The target is a GAK system XXXCH domain-containing protein from the bacterium Oceanidesulfovibrio; the sequence used here may be only one domain of it.

Target sequence: MNFKQIKVLMDECFSGIEEKAKAGEMPALDDVNEFIRLVKRMSMFTRDEWADDFEDFNYMANQLHHAVNKGELGNAIQIVESLNEAQTYCHQSHRY

The binder is a minibinder, a small helical protein of 83 residues.

Starting binder sequence: MLERIKRAGAEFERLLRRYKALSGENAAAQILEYRASVIRRAIEELERMSGEEGERKQRKFLPRLEFFLKLARKWLAVAEAAQ

In silico complex, binder last:
Amino acid sequence: MNFKQIKVLMDECFSGIEEKAKAGEMPALDDVNEFIRLVKRMSMFTRDEWADDFEDFNYMANQLHHAVNKGELGNAIQIVESLNEAQTYCHQSHRY
Amino acid sequence: MLERIKRAGAEFERLLRRYKALSGENAAAQILEYRASVIRRAIEELERMSGEEGERKQRKFLPRLEFFLKLARKWLAVAEAAQ
Repeated sequence: MNFKQIKVLMDECFSGIEEKAKAGEMPALDDVNEFIRLVKRMSMFTRDEWADDFEDFNYMANQLHHAVNKGELGNAIQIVESLNEAQTYCHQSHRY
Repeated sequence: MLERIKRAGAEFERLLRRYKALSGENAAAQILEYRASVIRRAIEELERMSGEEGERKQRKFLPRLEFFLKLARKWLAVAEAAQ
């Protein structure tokens, strides 16, 4: 599986997580688990120019898992927003 | 540019302290603490560097630091509105 294929799966998984968070609902733990597994697989393709930004992204993904496990809805929503903004930042910084 | 990075780092630390005072210790606060540690380590490394490589790393890090500040300000604003 290549970077493009993993990114598509990760983006699709994140879209479901984001939909729940925007509705004020807790993201499904199974979806968060899948998201973390996909982010970990994507780490195999990181390069020096975006490795630091990806490390931040990965840390946030793990903290989302923690918040969902603990039932911290407000924090989970904030973390999903931060993940979305981090993704947008990476696209603007590394796609220009 | 290093002095600008140091000032931004100090501002981030201030935002983190205010956020924790309002919202307590939680997963979101842990993200901010992690980012603060990234900033501190980056500043320590940049202080030991000079010449073209030092300038290149400063130029690369400043946008990332400004992004961290933007998000910290947004999170703090949400916490303040919840009072």

The site on the target is mostly helical and has two characters. One side is strongly acidic, with Asp48, Glu49, Asp52, Asp53, Asp56 and, further along, Glu81 and Glu85. The rest is more mixed: Tyr59, Met60, Gln63, His66, Ala67, Asn75, Gln78, Ile79, Ser82, Ala86 and Tyr89. The starting binder meets it mainly with its second and third helices. Ile31 sits among Tyr59, Met60, Gln63 and Ile79, while Arg35, Arg64 and Lys74 face the acids.

Every structure and every verdict below comes from a model's prediction; nothing here was measured at the bench. Each mutant is built on the working design, meaning the best one so far, and replaces it only if it is predicted to bind better.

Which direction does the predicted affinity for the target move with A27N/K60Y/F68N? Downward, and by a lot. In the working design, the binder's Ala27 lightly touches the helix around Gln63 and Asn75, Lys60 hydrogen-bonds to the backbone of Asp48, and Phe68 rests against Asp56. With all three substitutions, the model no longer settles on a trustworthy docked arrangement, so there are no new contacts to read. Replacing Lys60 removes a positive charge from an acidic neighborhood, which may contribute, but the three changes can't be separated.

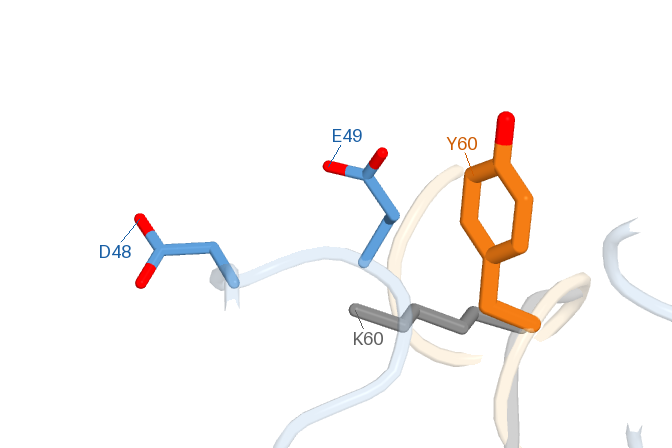
K60Y near the target's Asp48 and Glu49, with the old side chain in gray, the new one in orange and the target's residues in blue. In every panel, a dashed line is a polar contact in that particular model; the description keeps to bonds found in a majority of the models.

Is the predicted binding of the binder to the target lower or higher after R35V/F67L/V78D? Neither; it is essentially the same. Arg35 gives up its salt bridge with Asp56, and Val35 finds no steady partner. Phe67 covers Glu85, Ala86 and Tyr89, whereas Leu67 keeps only Tyr89. Residue 78 is marginal before and after. Elsewhere, Arg64 and Lys74 each lose a salt bridge, but the binder's Tyr34 gains hydrogen bonds to Asp56. These new contacts may offset the losses, and the working design stays as it was.

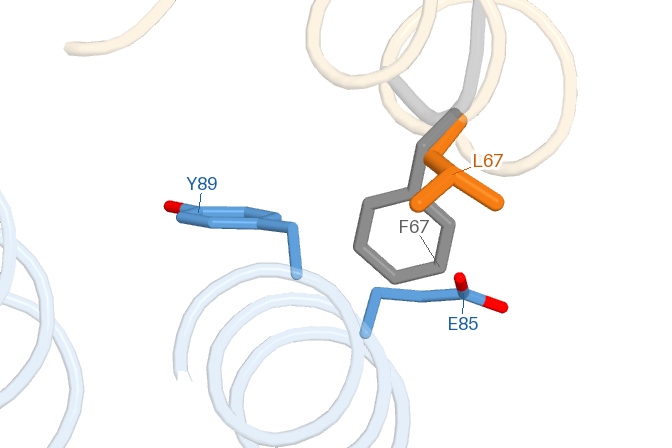
F67L beside the target's Glu85 and Tyr89.

Real talk, is Q30S bad news for binding? No, good news: predicted binding rises, and this mutant becomes the working design. Gln30, on the second helix, only grazes Tyr59 and Gln63. Ser30 is smaller but still polar, and it rests more firmly against Gln63. That closer contact may help, though it is a modest change to set against a clear gain.

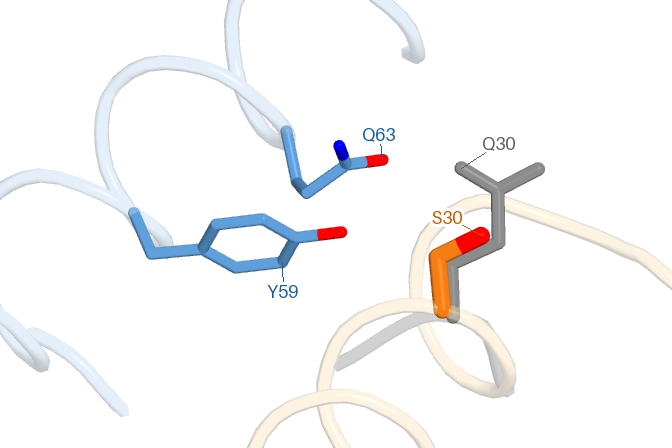
Q30S near the target's Tyr59 and Gln63.

Is predicted binding to the target preserved, improved, or reduced following Y19F/F68P/V78Q? Reduced, severely. Tyr19 and Val78 make only light contacts, with Gln78 in common, while Phe68 lies against Asp56. The mutant has no reliable docked arrangement, so the new side chains can't be assigned partners. Proline is a poor fit inside a helix, and F68P puts one in the third helix, which makes it a plausible culprit. The other two substitutions came along with it, however, so that remains a suspicion.

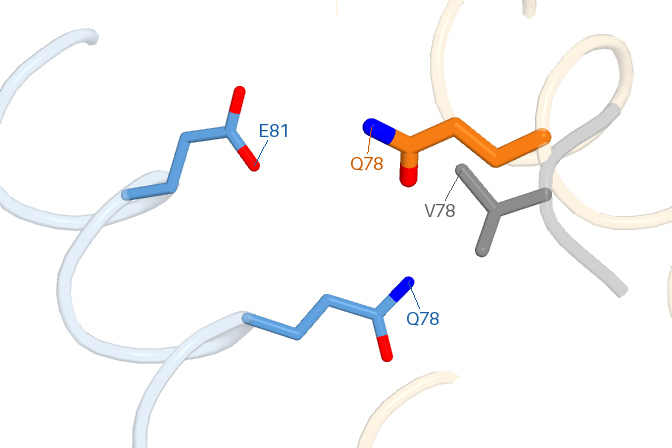
V78Q near the target's Gln78 and Glu81.

Is the A27V/K60R variant a stronger binder? No, it's predicted to be a weaker one. Ala27 nestles against Gln63 and Ala67; the larger Val27 leans on Asn75 and Ile79 instead, and neighboring Asn26 loses its own contact with Asn75. At position 60, arginine keeps lysine's hydrogen bond to the backbone of Glu49 and adds some packing there. The contacts point toward the extra bulk at 27 as the likelier problem, but the pair was tested only together.

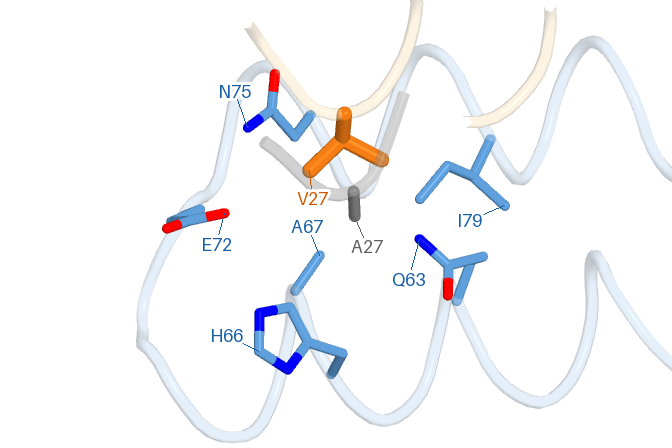
A27V among the target's Gln63, His66, Ala67, Glu72, Asn75 and Ile79.

Which direction does the predicted affinity for the target move with A27M? Downward, by a clear margin. This time the substitution stands alone. Met27 reaches His66, Ala67 and Asn75 but gives up Gln63, and Asn26 again loses Asn75. Arg35 and Lys60 pick up contacts elsewhere, evidently without making up the difference. A long, greasy side chain may simply be too large for this close, largely polar spot.

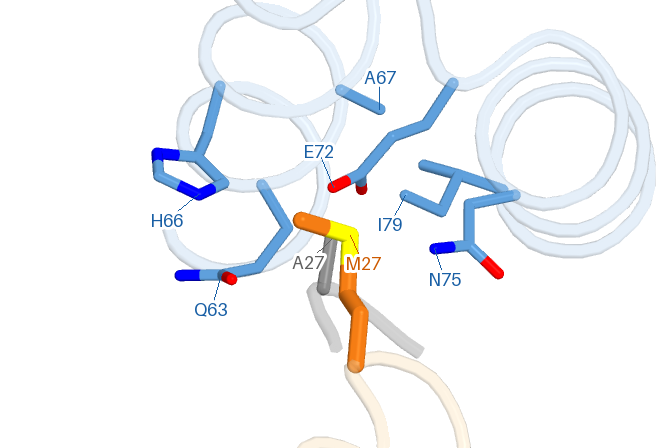
A27M among the target's Gln63, His66, Ala67, Glu72, Asn75 and Ile79.

Is the predicted binding of the binder to the target lower or higher after F68R/V78S? Lower, and far lower. Arginine opposite Asp56 looks sensible on paper, since opposite charges attract. Yet the model finds no dependable placement for this mutant, so no such salt bridge can be claimed. Phe68's contact with Asp56 is gone as a readable feature, as is Val78's faint touch on Gln78. Why the charge doesn't rescue the design can't be seen from the contacts.

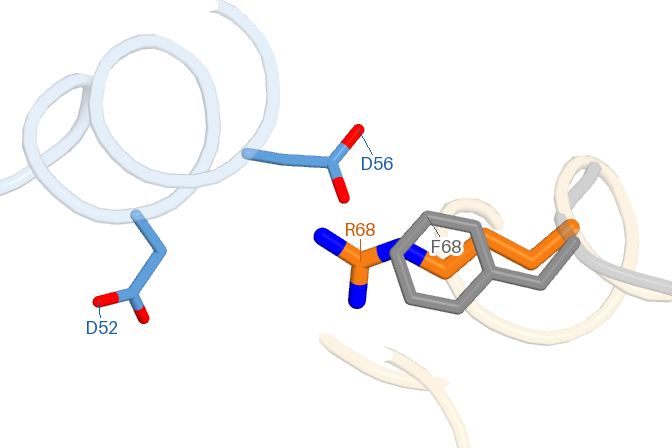
F68R facing the target's Asp52 and Asp56.

Real talk, is K74H bad news for binding? Yes, predicted binding suffers badly. Lys74 forms salt bridges with both Glu81 and Glu85. His74 keeps only a hydrogen bond to Glu81. Histidine is shorter and mostly uncharged at neutral pH, so the probable cost is a positive charge placed between two acids. New contacts from the binder's Tyr19, Arg35 and Arg64 don't compensate, and the working design is unchanged.

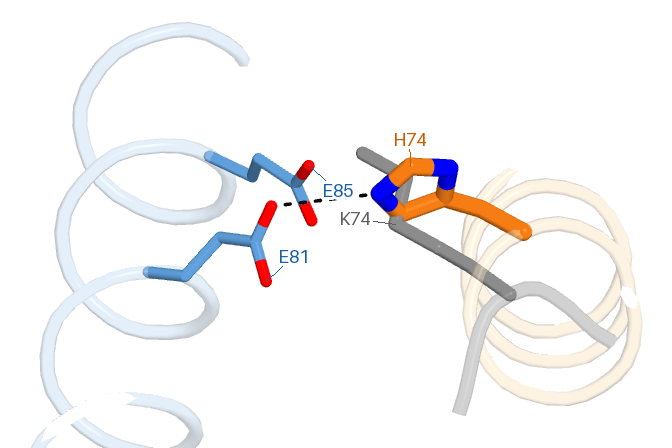
K74H near the target's Glu81 and Glu85.

Is predicted binding to the target preserved, improved, or reduced following Y34N? Improved, by a large margin, and this mutant is the new working design. Tyr34 lies against both Asp56 and Tyr59; Asn34 keeps Tyr59 and leaves Asp56. Arg64 now forms salt bridges with Asp52 and Asp56 in place of the one with Asp53, and Trp75 gains a hydrogen bond to Ser82. A likely reading is that a small polar side chain suits the space beside a charged aspartate better than a bulky ring does.

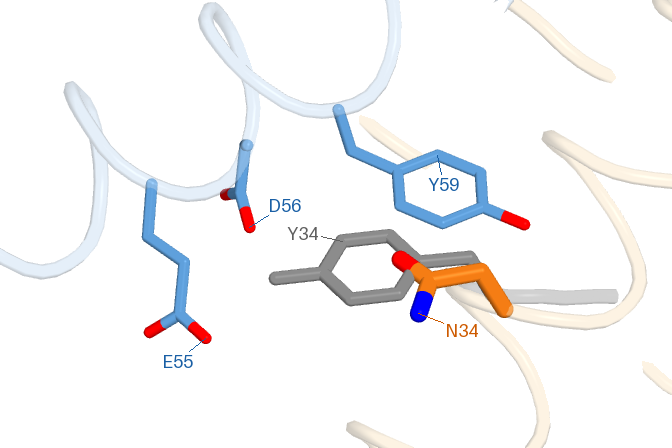
Y34N near the target's Glu55, Asp56 and Tyr59.

Is the A27S variant a stronger binder? No, it's predicted to be a weaker one, plainly so. Locally that is surprising. Ser27 stays against Gln63 and Ala67 and adds hydrogen bonds to their backbones and to Glu72. But Arg64 loses its salt bridges with Asp52 and Asp56, keeping a hydrogen bond to the backbone of Asp52, and Trp75 loses Ser82. Those distant losses may outweigh the local gains.

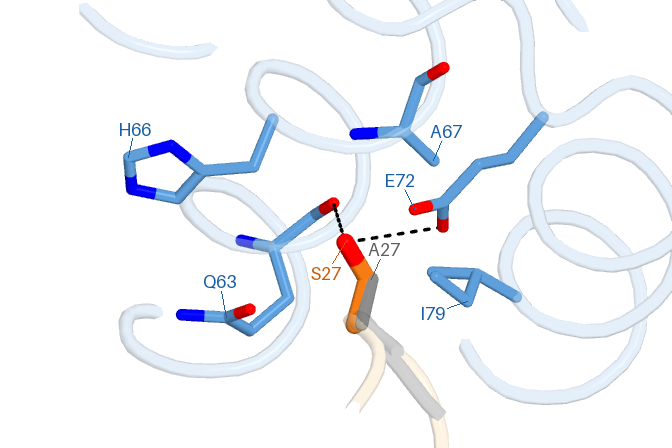
A27S among the target's Gln63, His66, Ala67, Glu72 and Ile79.

Which direction does the predicted affinity for the target move with N26M/I31V/L71I? Downward, steeply. Met26 keeps Asn75 and adds Glu72, and Ile71 now rests on Glu85. Val31 still meets Tyr59, Met60 and Gln63 but no longer reaches Ile79. Valine is one carbon smaller than isoleucine, so lost greasy contact at 31 may be part of the story. It looks too small to explain the whole drop, and the three substitutions aren't separated.

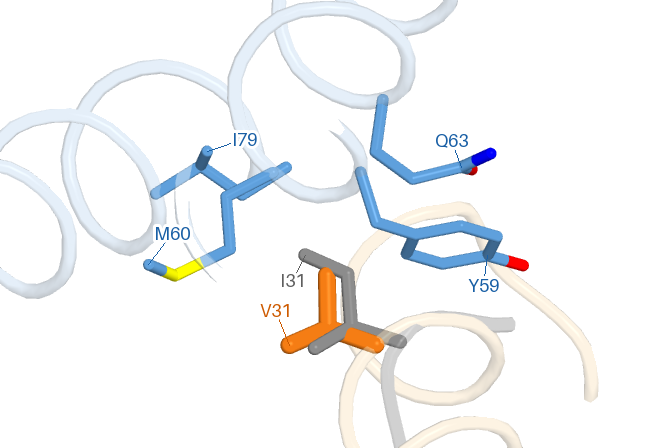
I31V among the target's Tyr59, Met60, Gln63 and Ile79.

Is the predicted binding of the binder to the target lower or higher after A27S/Q58A? Higher, by a clear margin, and this mutant becomes the working design. Ser27 packs against Gln63 and Ala67, hydrogen-bonds to the backbone of Ala67, and engages Glu72 through both its side chain and its own backbone. Asn26 gains a hydrogen bond to Asn75. Residue 58 touches nothing on the target, either as glutamine or as alanine. Since A27S alone was predicted to hurt, serine can't take the credit by itself, and the contacts don't show what Q58A contributes.

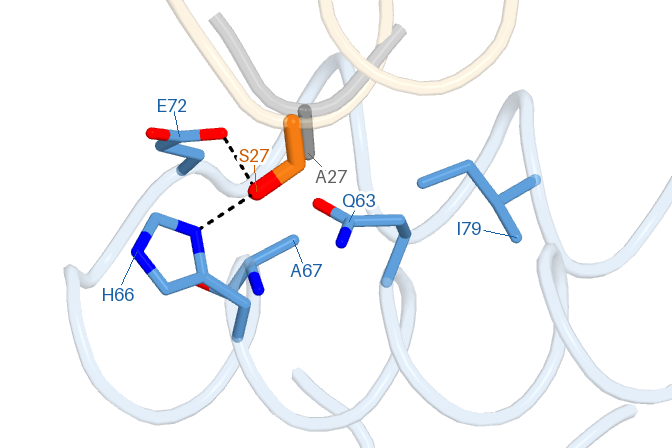
A27S, made together with Q58A, among the target's Gln63, His66, Ala67, Glu72 and Ile79.

Real talk, is N34Y bad news for binding? Yes, predicted binding suffers heavily. This puts back the tyrosine that Y34N removed, now in an otherwise updated binder. Tyr34 again lies against Asp56 as well as Tyr59, Arg64 again pairs with Asp53, and Arg35 loses its hydrogen bond to the backbone of Asp56. The extra contact isn't an advantage, which fits the idea that a large ring is poorly suited to this spot next to an acid.

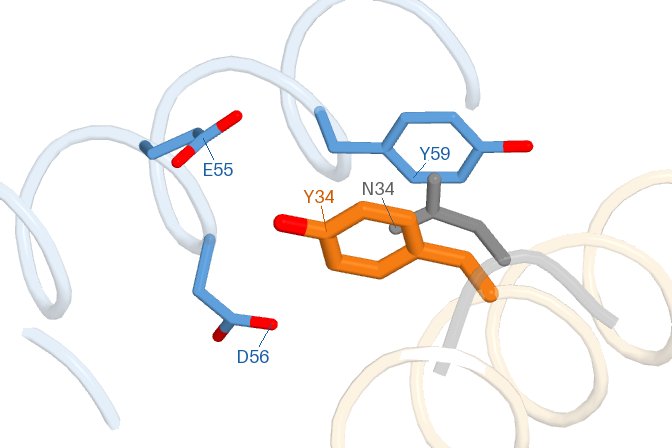
N34Y near the target's Glu55, Asp56 and Tyr59.

Is predicted binding to the target preserved, improved, or reduced following R64K? Reduced, by a wide margin. Arg64 forms salt bridges with both Asp52 and Asp56. Lys64 carries the same charge but pairs with Asp53 instead and leans on Tyr89. Arg35 and Arg41 gain salt bridges of their own, yet the prediction still falls. Positive charge alone evidently isn't enough here; arginine's larger charged group, better able to engage two acids at once, is the probable difference.

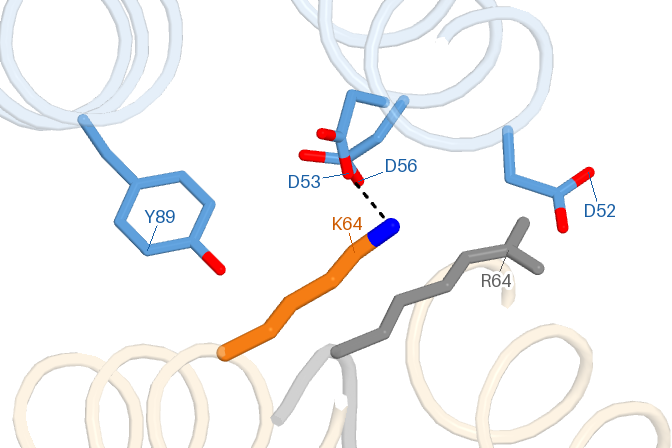
R64K among the target's Asp52, Asp53, Asp56 and Tyr89.

Is the K60V/R64N variant a stronger binder? No, it's predicted to be a much weaker one. Both substitutions strip positive charge from the side of the binder that faces the aspartates. Lys60 has only a glancing contact with Asp48 in the working design, whereas Arg64 holds Asp52 and Asp56. The mutant has no docked arrangement worth trusting. Losing Arg64 is the likelier cause, given how poorly even lysine does there, though this pair doesn't prove it.

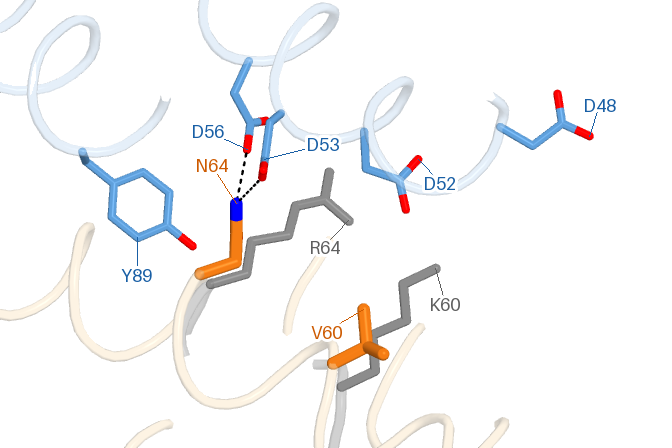
K60V and R64N facing the target's Asp48, Asp52, Asp53, Asp56 and Tyr89.

Which direction does the predicted affinity for the target move with A28S/A29S/L71I? Upward, clearly, and the mutant becomes the working design. Ala28 merely brushes Asn75 and Gln78, while Ser28 hydrogen-bonds to both, a natural match between polar groups. Residue 29 has no steady contact before or after. Ile71 rests on Ser82, which Leu71 only skimmed. Asn26 and Arg35 each lose a hydrogen bond, so the gain isn't free. Ser28 has the most visible new contacts, but no single substitution can be credited.

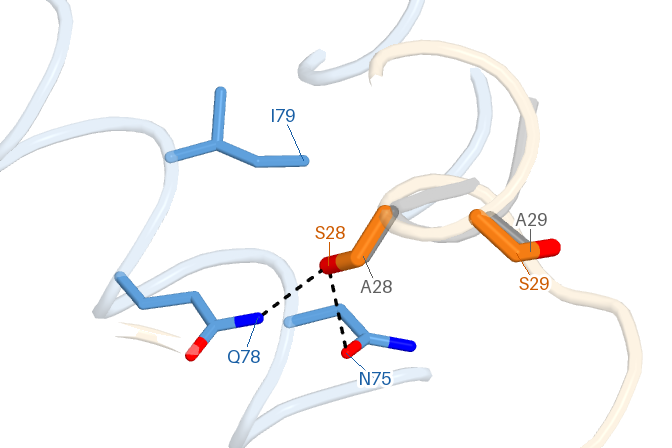
A28S and A29S near the target's Asn75, Gln78 and Ile79.

Is the predicted binding of the binder to the target lower or higher after S30Y? Neither; it is essentially the same. Ser30 has only light contact with Tyr59 and Gln63 in the working design. Tyr30 lies more fully against Gln63 and His66, but the added contact brings no predicted benefit. This position seems to tolerate quite different sizes, and the working design keeps its serine.

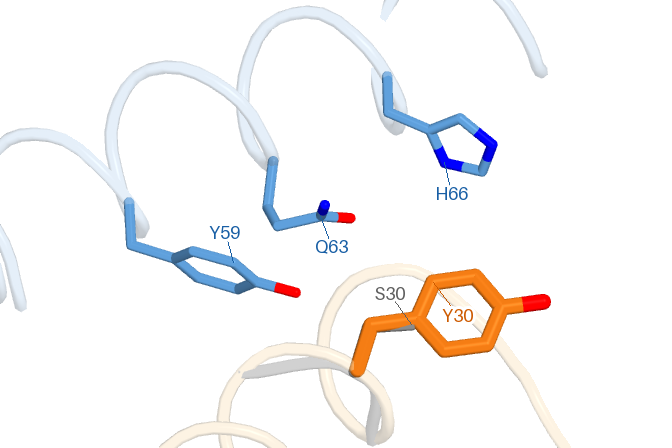
S30Y near the target's Tyr59, Gln63 and His66.

Real talk, is Y19N/P63N/R64L bad news for binding? Yes, predicted binding drops a long way. Asn19 loses Tyr19's hydrogen bond to Gln78, and residue 63 grazes Tyr89 either way. Leu64 lies against Asp52 and Asp53 but can't form the salt bridges Arg64 had with Asp52 and Asp56. Arg35 picks up a salt bridge with Asp56, which doesn't restore the balance. An uncharged, greasy side chain among aspartates is a likely large part of the loss, though not an isolated one.

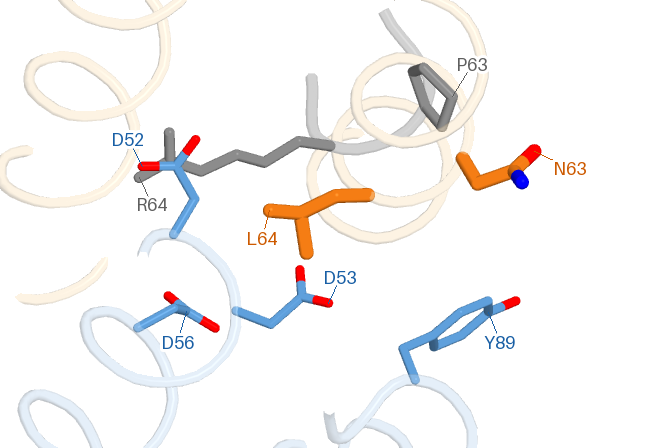
P63N and R64L among the target's Asp52, Asp53, Asp56 and Tyr89.

Is predicted binding to the target preserved, improved, or reduced following R64D/F68V? Reduced, drastically. R64D swaps a positive charge for a negative one directly opposite Asp52 and Asp56, where like charges should repel. F68V trims the aromatic ring that rests on Asp56. The model offers no firm docked arrangement, so the two effects can't be divided, but the charge reversal is the easier one to understand.

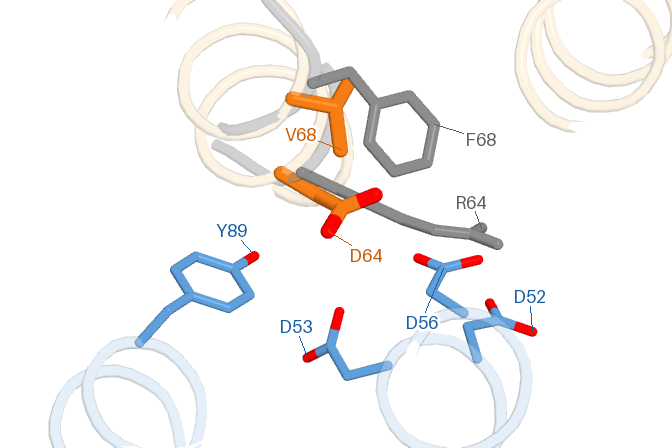
R64D and F68V facing the target's Asp52, Asp53, Asp56 and Tyr89.

The best design overall is therefore the A28S/A29S/L71I mutant, which also carries Q30S, Y34N, A27S and Q58A. It is predicted to bind far better than the starting binder.

Final binder sequence: MLERIKRAGAEFERLLRRYKALSGENSSSSILENRASVIRRAIEELERMSGEEGERKARKFLPRLEFFLKIARKWLAVAEAAQ

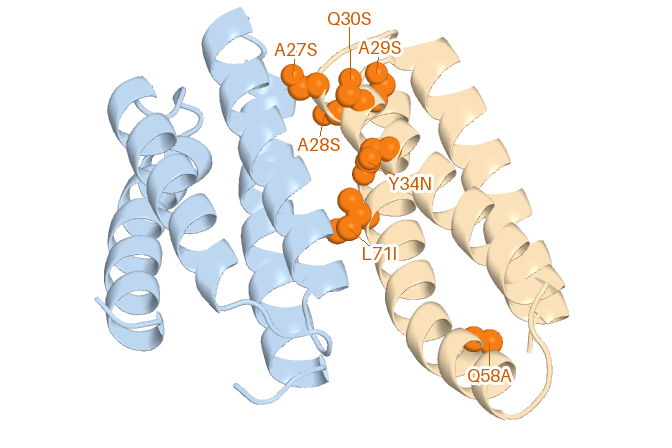
The whole final complex, with the target in pale blue, the binder in pale orange and the side chains that differ from the start as orange spheres.

What does this target want from a binder? Above all, the predictions favor positive charge facing its acids. Position 64 is the clearest case: arginine pairs with Asp52 and Asp56, and every replacement tried there comes out far worse, including lysine on its own. Position 74 favors lysine near Glu81 and Glu85, with histidine a poor substitute. Arg35 is less clear-cut, since a mutant lacking it held its level. Lys60 appears only in combinations, so its value stays open.

Beside Asp56 and Tyr59, position 34 favors small, polar asparagine over tyrosine, a preference seen in both directions. Along Gln63, Ala67, Glu72, Asn75 and Gln78, the predictions lean toward small side chains. Valine and methionine at 27 both accompany losses, while serine there is favored only alongside Q58A. Serine at 28 looks promising but arrived in company, and position 30 accepts either serine or tyrosine.

The greasy contacts deserve care too. Ile31 fits among Tyr59, Met60, Gln63 and Ile79, and Phe68 rests on Asp56; every mutant that changed either one fell sharply, though always with other substitutions aboard. Phe67 and Trp75 complete the final interface, against Glu85, Ala86 and Tyr89 and around Gln78, Ile79 and Ser82. What the predictions advise against most strongly is giving up Arg64, followed by weakening Lys74 or putting a bulky ring back at 34.